Biochemist: The target is a protein adenylyltransferase from Methanomicrobiales: MAGTYKSIREEILEKLDANLPYIQQHFGIESIGIFGSVSRGEDTADSDIDVLISFSAGQATLSNLVNLGDYLEELFGRKVDLVTERALSSYIRQDVMSEVIRV

The starting binder is a nanobody, numbered sequentially: QVQLQESGGGLVQAGGSLRLSCAAAGRTESIKAMGWFRQAPGKEREFVGTMRWGSGRTYYADSVKGRFIISRDNAKNTVYLQMNSLKPEDTAVYYCAAKVLLPTDDEDKDYWGQGTQVTVSS

The two are predicted to dock like this:
Amino acid sequence: MAGTYKSIREEILEKLDANLPYIQQHFGIESIGIFGSVSRGEDTADSDIDVLISFSAGQATLSNLVNLGDYLEELFGRKVDLVTERALSSYIRQDVMSEVIRV
Amino acid sequence: QVQLQESGGGLVQAGGSLRLSCAAAGRTESIKAMGWFRQAPGKEREFVGTMRWGSGRTYYADSVKGRFIISRDNAKNTVYLQMNSLKPEDTAVYYCAAKVLLPTDDEDKDYWGQGTQVTVSS
């Protein structure tokens, strides 16, 4: 699987870290991290970025969810799959929580 | 302002399907996204899925991926939730929501419907 494509993991983590205060303040985010193939460094050029979030109390609104997704896609230049911690199924929760990298 | 009306709820056996509708009225040209949330008795309201109005891009809660499908009628301001392979844990009041950005405001507002009951029997 090694080839000309380089995982975007470090780029994504750097961008999240640099923008964390803005993300938290403007979208009501308590925590944010990545999981899935990007977090493991196993992503390909076609991979979406799996992002795990939690909202601060009272901030889980449709607008905050949609606006954060738009923001992150612009920030990363890649398609983003937002998942809230509350919405994780019990089937995958342990696997996601064991691999998530938060900033 | 925007008014939302859900319909299509009801009683269905596990493994069955239902299709919910949410019709938007009022200042609908300002709608930027629509979505579905649900609330079971004694529990907090939880996200189910959303669709961006322009692009049609969808997001889904993990618990419903592969089973629920959001779609829209391009000729109407209506979003649908096709619910397949229903399980008793899907029992809840389902709420439609709309994200609206009015031309005179720089801040989004969320509008909510009244809710429609979905009950999945075992």

Structural biologist: Every structure and outcome here reflects a computed view of the interface, and none is a laboratory measurement.

Biochemist: The first trial is D108->Y, in the binder's CDR3. How would you characterise its effect on binding?

Structural biologist: D108 rests against target S63 and hydrogen-bonds to target N67. The effect is unfavourable: predicted binding suffers. The variant has no reliable placement on the target, perhaps because a bulky ring cannot reproduce aspartate's short polar contact.

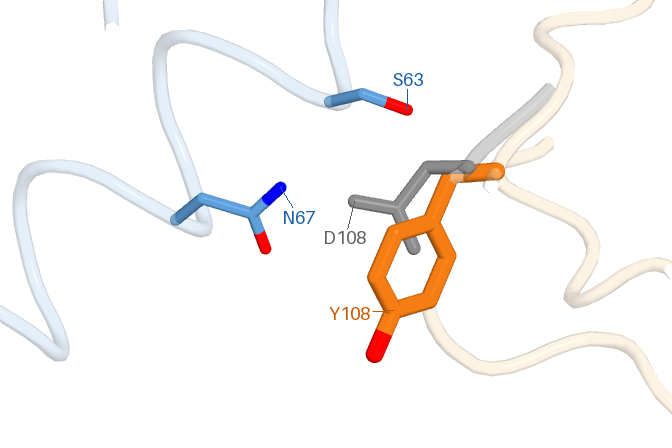
D108->Y near target S63 and N67, with the old side chain gray, the new one orange and target residues blue. Dashes in these pictures mark polar contacts in a single prediction; a bond that most other predictions lack is treated as absent in the text.

Biochemist: If I introduce G35->I in CDR1, does binding go down?

Structural biologist: G35 only grazes target L62. Yes, predicted binding drops. No convincing complex emerges, and there may be too little room here for a branched side chain.

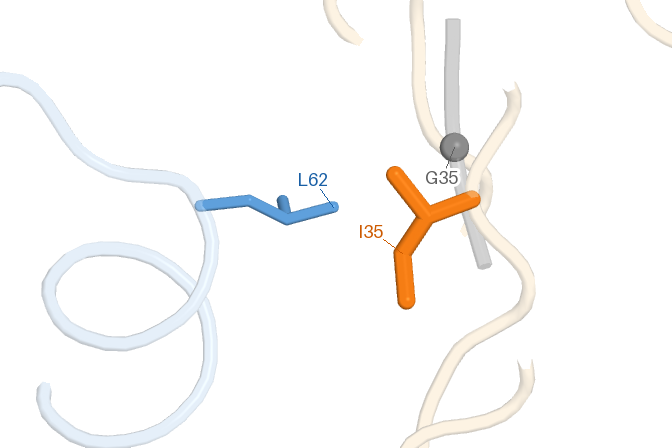
G35->I beside target L62.

Biochemist: Tell me if K99->W, in CDR3, compromises binding.

Structural biologist: K99 lies against L62, S63 and V66 on a target helix and hydrogen-bonds to its N67. Yes, modelled binding is compromised. The binder's position becomes uncertain, possibly because the indole is too broad for this spot.

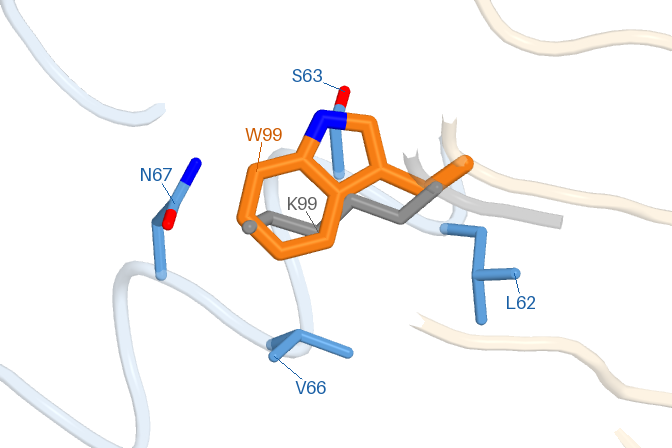
K99->W with target L62, S63, V66 and N67.

Biochemist: Up, down or flat: binding after D110->L, also in CDR3?

Structural biologist: D110 touches target L62 and S63, hydrogen-bonding to both backbones and to the serine side chain. The prediction is down, with no dependable bound structure. Leucine's side chain cannot make those hydrogen bonds, which probably explains the loss.

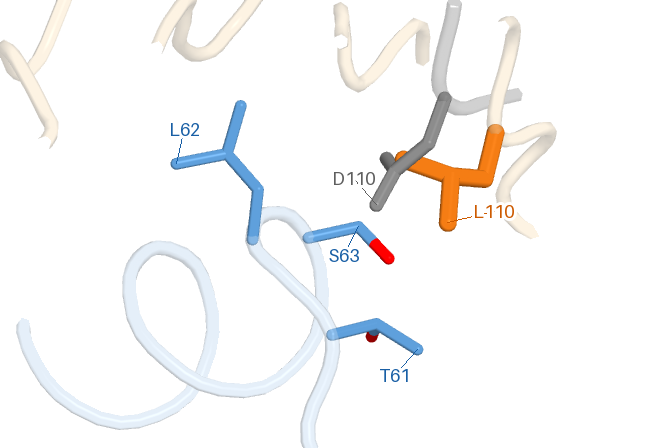
D110->L with target T61, L62 and S63.

Biochemist: Does G35->T gain or lose affinity against the working design?

Structural biologist: That is still the starting sequence, with G35 just brushing target L62. The variant is predicted to lose affinity, and its docking is unresolved. Threonine and isoleucine both branch close to the backbone, so I suspect crowding more than polarity.

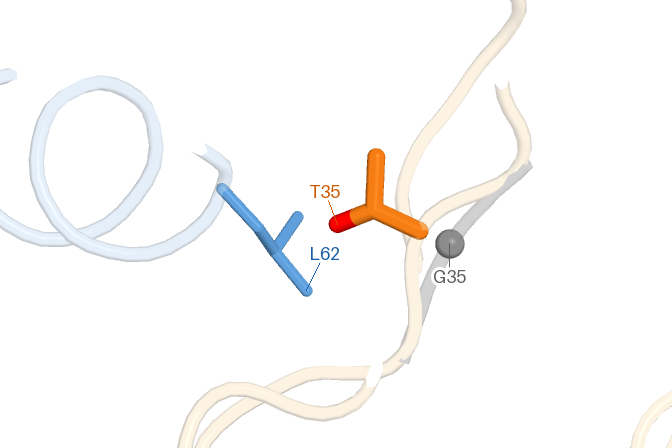
G35->T laid onto the earlier design's pose, beside target L62.

Biochemist: Is K99->R something I'd regret ordering?

Structural biologist: You would be replacing the lysine that spans target L62, S63, V66 and N67. Probably, since predicted binding gets worse. No trustworthy arrangement appears. Keeping the positive charge seems insufficient, and the wider guanidinium group may fit poorly.

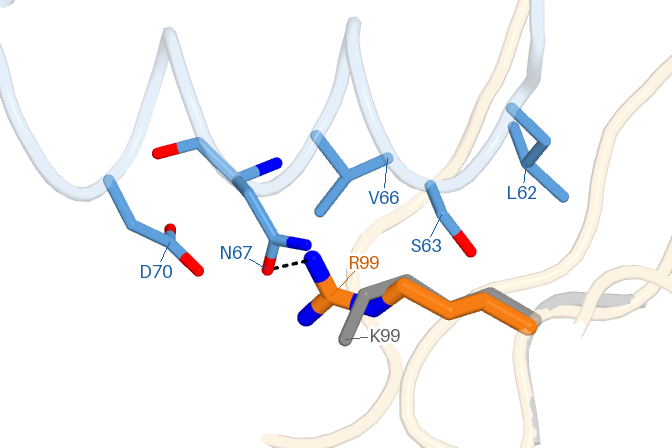
K99->R with target L62, S63, V66, N67 and D70.

Biochemist: What is the effect of K99->L?

Structural biologist: Again we start from lysine's contacts with target L62, S63 and V66 and its hydrogen bond to N67. The effect is favourable: predicted binding improves, and this becomes the working design.

L99 gives up the hydrogen bond but keeps the other three contacts. In the binder's framework, F37 now meets target A60, R45 hydrogen-bonds to that residue's backbone, and W112 meets target T61. Binder A33 and D110 stop packing against target V66 and L62 respectively, and binder Y59 loses its hydrogen bond to target E73. Leucine plausibly covers this largely nonpolar patch without the cost of burying a charge.

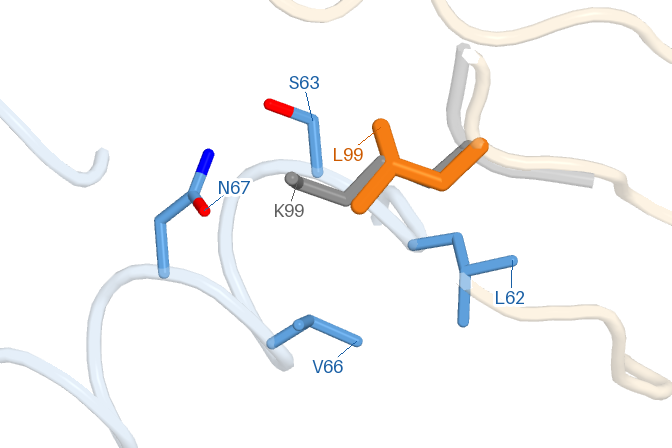
K99->L with target L62, S63, V66 and N67.

Biochemist: If I add E29->D in CDR1, does binding fall?

Structural biologist: E29 has no consistent contact with the target. No, predicted binding holds about steady. D29 makes none either, so shortening the acid probably matters little. The working design keeps E29.

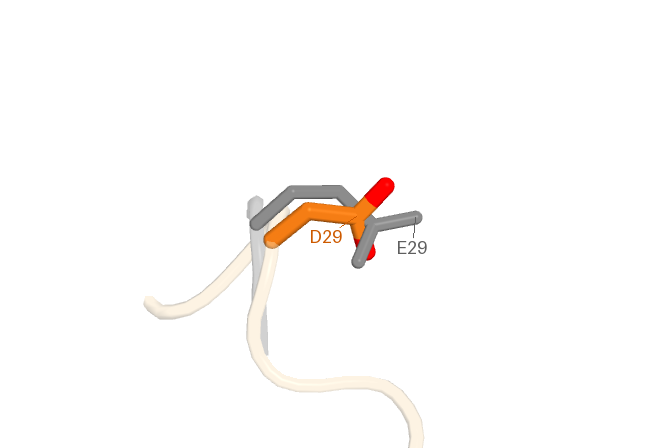
E29->D, with no target residue close enough to be drawn.

Biochemist: Does R52->S, in CDR2, compromise binding?

Structural biologist: R52 leans on target V66 and forms a salt bridge with target D70. Yes, binding is predicted to weaken, so arginine stays.

S52 scarcely reaches V66. Binder R57 takes up a salt bridge with D70, and binder D62 and D110 gain contacts with target L88 and L62 respectively, while binder R45 loses its bond to target A60. Those gains apparently do not make up for the long arginine side chain.

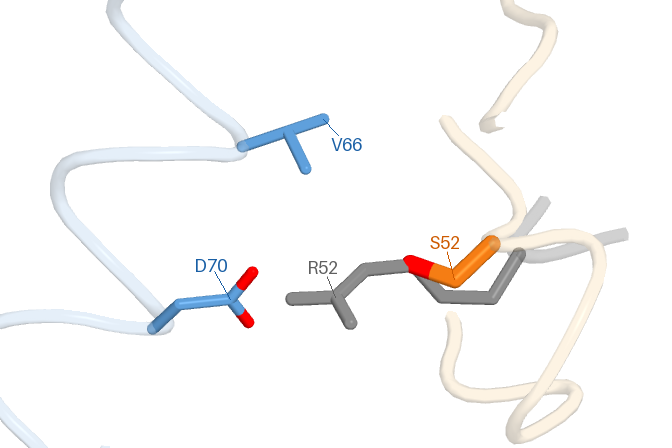
R52->S with target V66 and D70.

Biochemist: Is binding up, down or flat after A33->F in CDR1?

Structural biologist: A33 makes only glancing contact with target L62 and V66. Predicted binding is up by a large margin, and the mutation joins L99 in the working design.

F33 sits against V66. Binder E44 gains a hydrogen bond to the backbone of target G58, and binder T50 meets target L62. Binder R52 loses its salt bridge to target D70, and binder D108 its hydrogen bond to target N67. The ring likely covers nonpolar surface that alanine leaves open, and those two polar links seem dispensable in this setting.

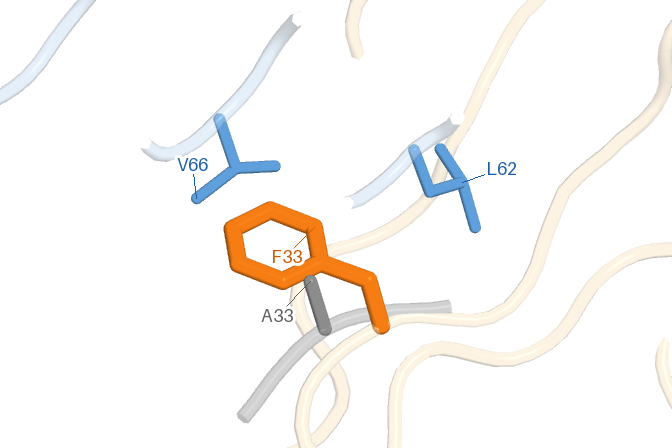
A33->F with target L62 and V66.

Biochemist: Does L99->A gain or lose affinity compared with that design?

Structural biologist: L99 covers target L62, S63 and V66. The variant loses a great deal of predicted affinity.

A99 reaches only L62, and the binder shifts. Its F33 picks up target L62 and S63, and its R52 hydrogen-bonds to target N67, but its F37 leaves target A60 and T61, and its E44 leaves target A57. Leucine's bulk may hold the binder where the framework can reach that target loop.

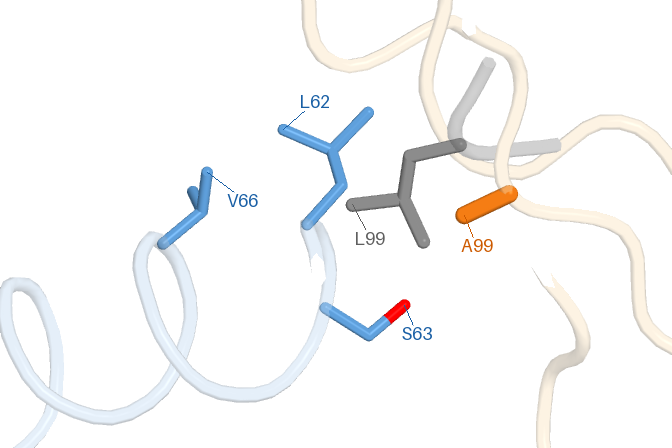
L99->A with target L62, S63 and V66.

Biochemist: Would I regret ordering D110->S?

Structural biologist: D110 still bonds to the backbone of target L62 and S63 and to the S63 side chain. Probably, because computed binding is far worse, with no well-defined complex. Serine can hydrogen-bond, but one short, neutral hydroxyl is unlikely to replace both carboxylate oxygens.

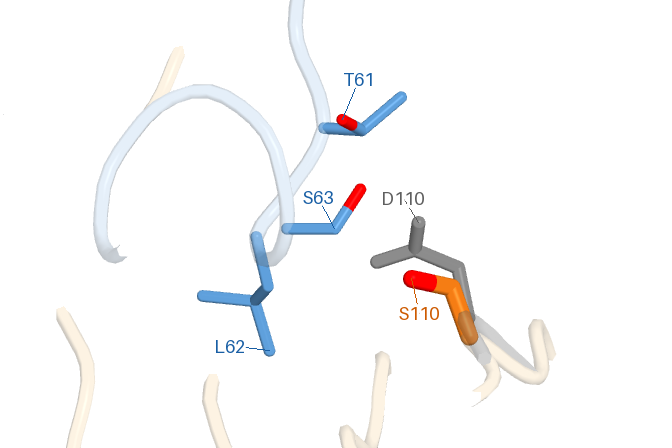
D110->S laid onto the earlier design's pose, with target T61, L62 and S63.

Biochemist: Characterise the effect of D110->P.

Structural biologist: This replaces the same aspartate, bonded to target L62 and S63. It is strongly unfavourable: predicted binding suffers badly, and the binder cannot be placed with confidence. Proline offers no side-chain hydrogen bonds and may also distort CDR3.

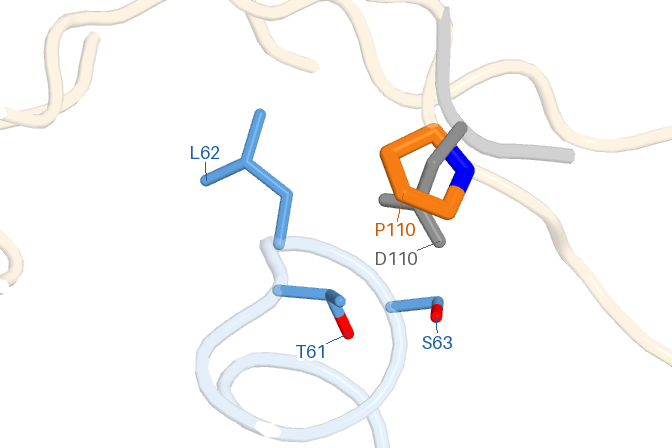
D110->P laid onto the earlier design's pose, with target T61, L62 and S63.

Biochemist: With A97->M in CDR3, does binding go down?

Structural biologist: A97 sits directly against target L62. Yes, expected binding drops sharply. There is no credible bound geometry to inspect, but methionine probably overfills a space suited to a methyl group.

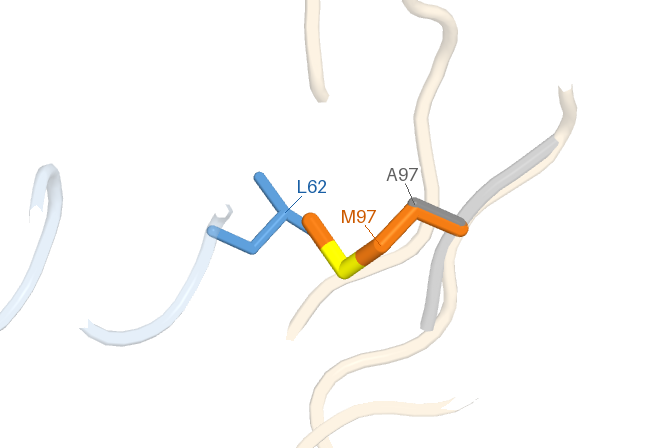
A97->M laid onto the earlier design's pose, beside target L62.

Biochemist: Tell me whether F33->W compromises binding.

Structural biologist: F33 rests on target V66. Yes, predicted binding is weaker. W33 still contacts V66, while binder E46 loses its contact with target R86. The larger ring might nudge the framework, though the contacts do not clearly explain the result.

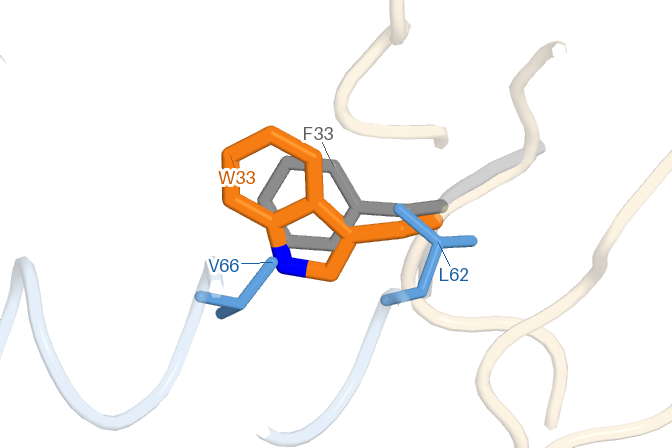
F33->W with target L62 and V66.

Biochemist: And A98->F, in CDR3: up, down or flat?

Structural biologist: A98 hardly reaches target L62. Modelled binding is far down, and no reliable complex forms. The ring may crowd neighbouring binder residues, since a marginal contact need not mean spare room.

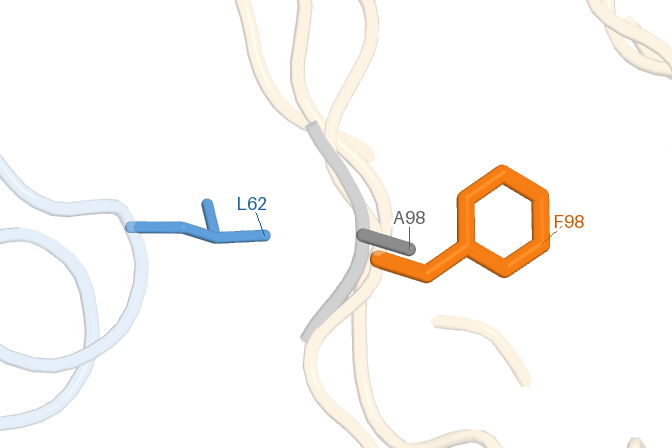
A98->F beside target L62.

Biochemist: Does the L99->F variant gain affinity or lose it?

Structural biologist: Leucine here touches target L62, S63 and V66. The variant is predicted to lose heavily, and its placement is uncertain. Together with tryptophan and alanine, this suggests that size and shape matter here as well as hydrophobicity.

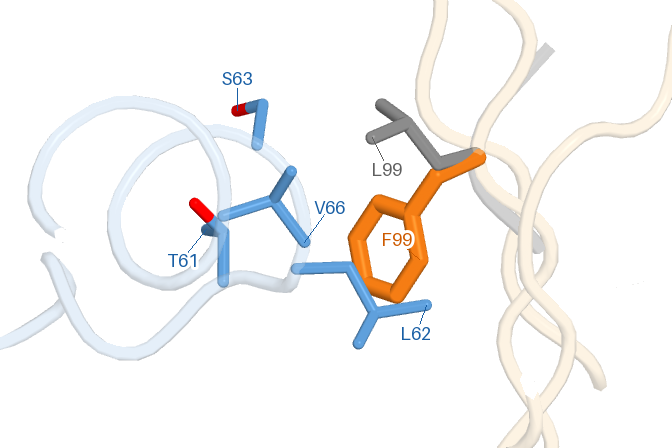
L99->F laid onto the earlier design's pose, with target T61, L62, S63 and V66.

Biochemist: Is F33->I an order I'd regret?

Structural biologist: It removes the ring lying against target V66. Probably, as predicted binding gets much worse, leaving no convincing docked structure. Isoleucine may lack the reach and flat face that phenylalanine and tryptophan share.

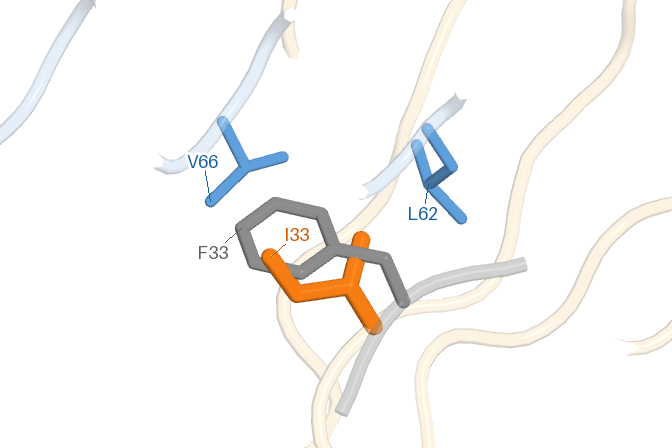
F33->I with target L62 and V66.

Biochemist: Which design comes out best overall?

Structural biologist: The A33->F/K99->L variant, predicted to bind far better than the start and with a confidently modelled interface: QVQLQESGGGLVQAGGSLRLSCAAAGRTESIKFMGWFRQAPGKEREFVGTMRWGSGRTYYADSVKGRFIISRDNAKNTVYLQMNSLKPEDTAVYYCAALVLLPTDDEDKDYWGQGTQVTVSS

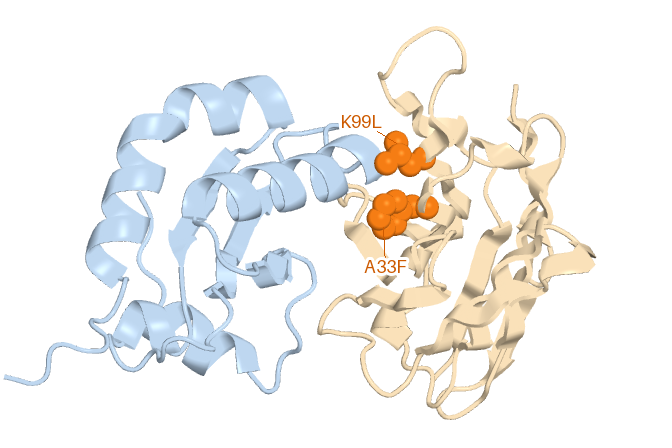
The whole final complex, target pale blue and binder pale orange, with the A33->F/K99->L side chains as orange spheres.

Biochemist: So what does this target want from a binder?

Structural biologist: The predictions favor closely fitted nonpolar cover for target L62 and V66, with leucine at binder position 99 and phenylalanine at 33. Beside that patch, they favor aspartate at binder 110, hydrogen-bonding to target S63 and the backbone of L62 and S63.

The framework extends the interface, although no trial mutates it. Binder F37, E44, R45 and W112 engage the target loop from A57 to T61. Binder F47 meets target L65, and binder E44, E46, D62 and S63 contact the target stretch from R86 to I92.

The predictions also favor keeping binder positions 35, 97 and 98 small, and retaining R52 over serine and D108 over tyrosine, though both comparisons precede F33. They argue against replacing the carboxylate at 110, using alanine, isoleucine or tryptophan at 33, and putting a positively charged, aromatic or very small side chain at 99.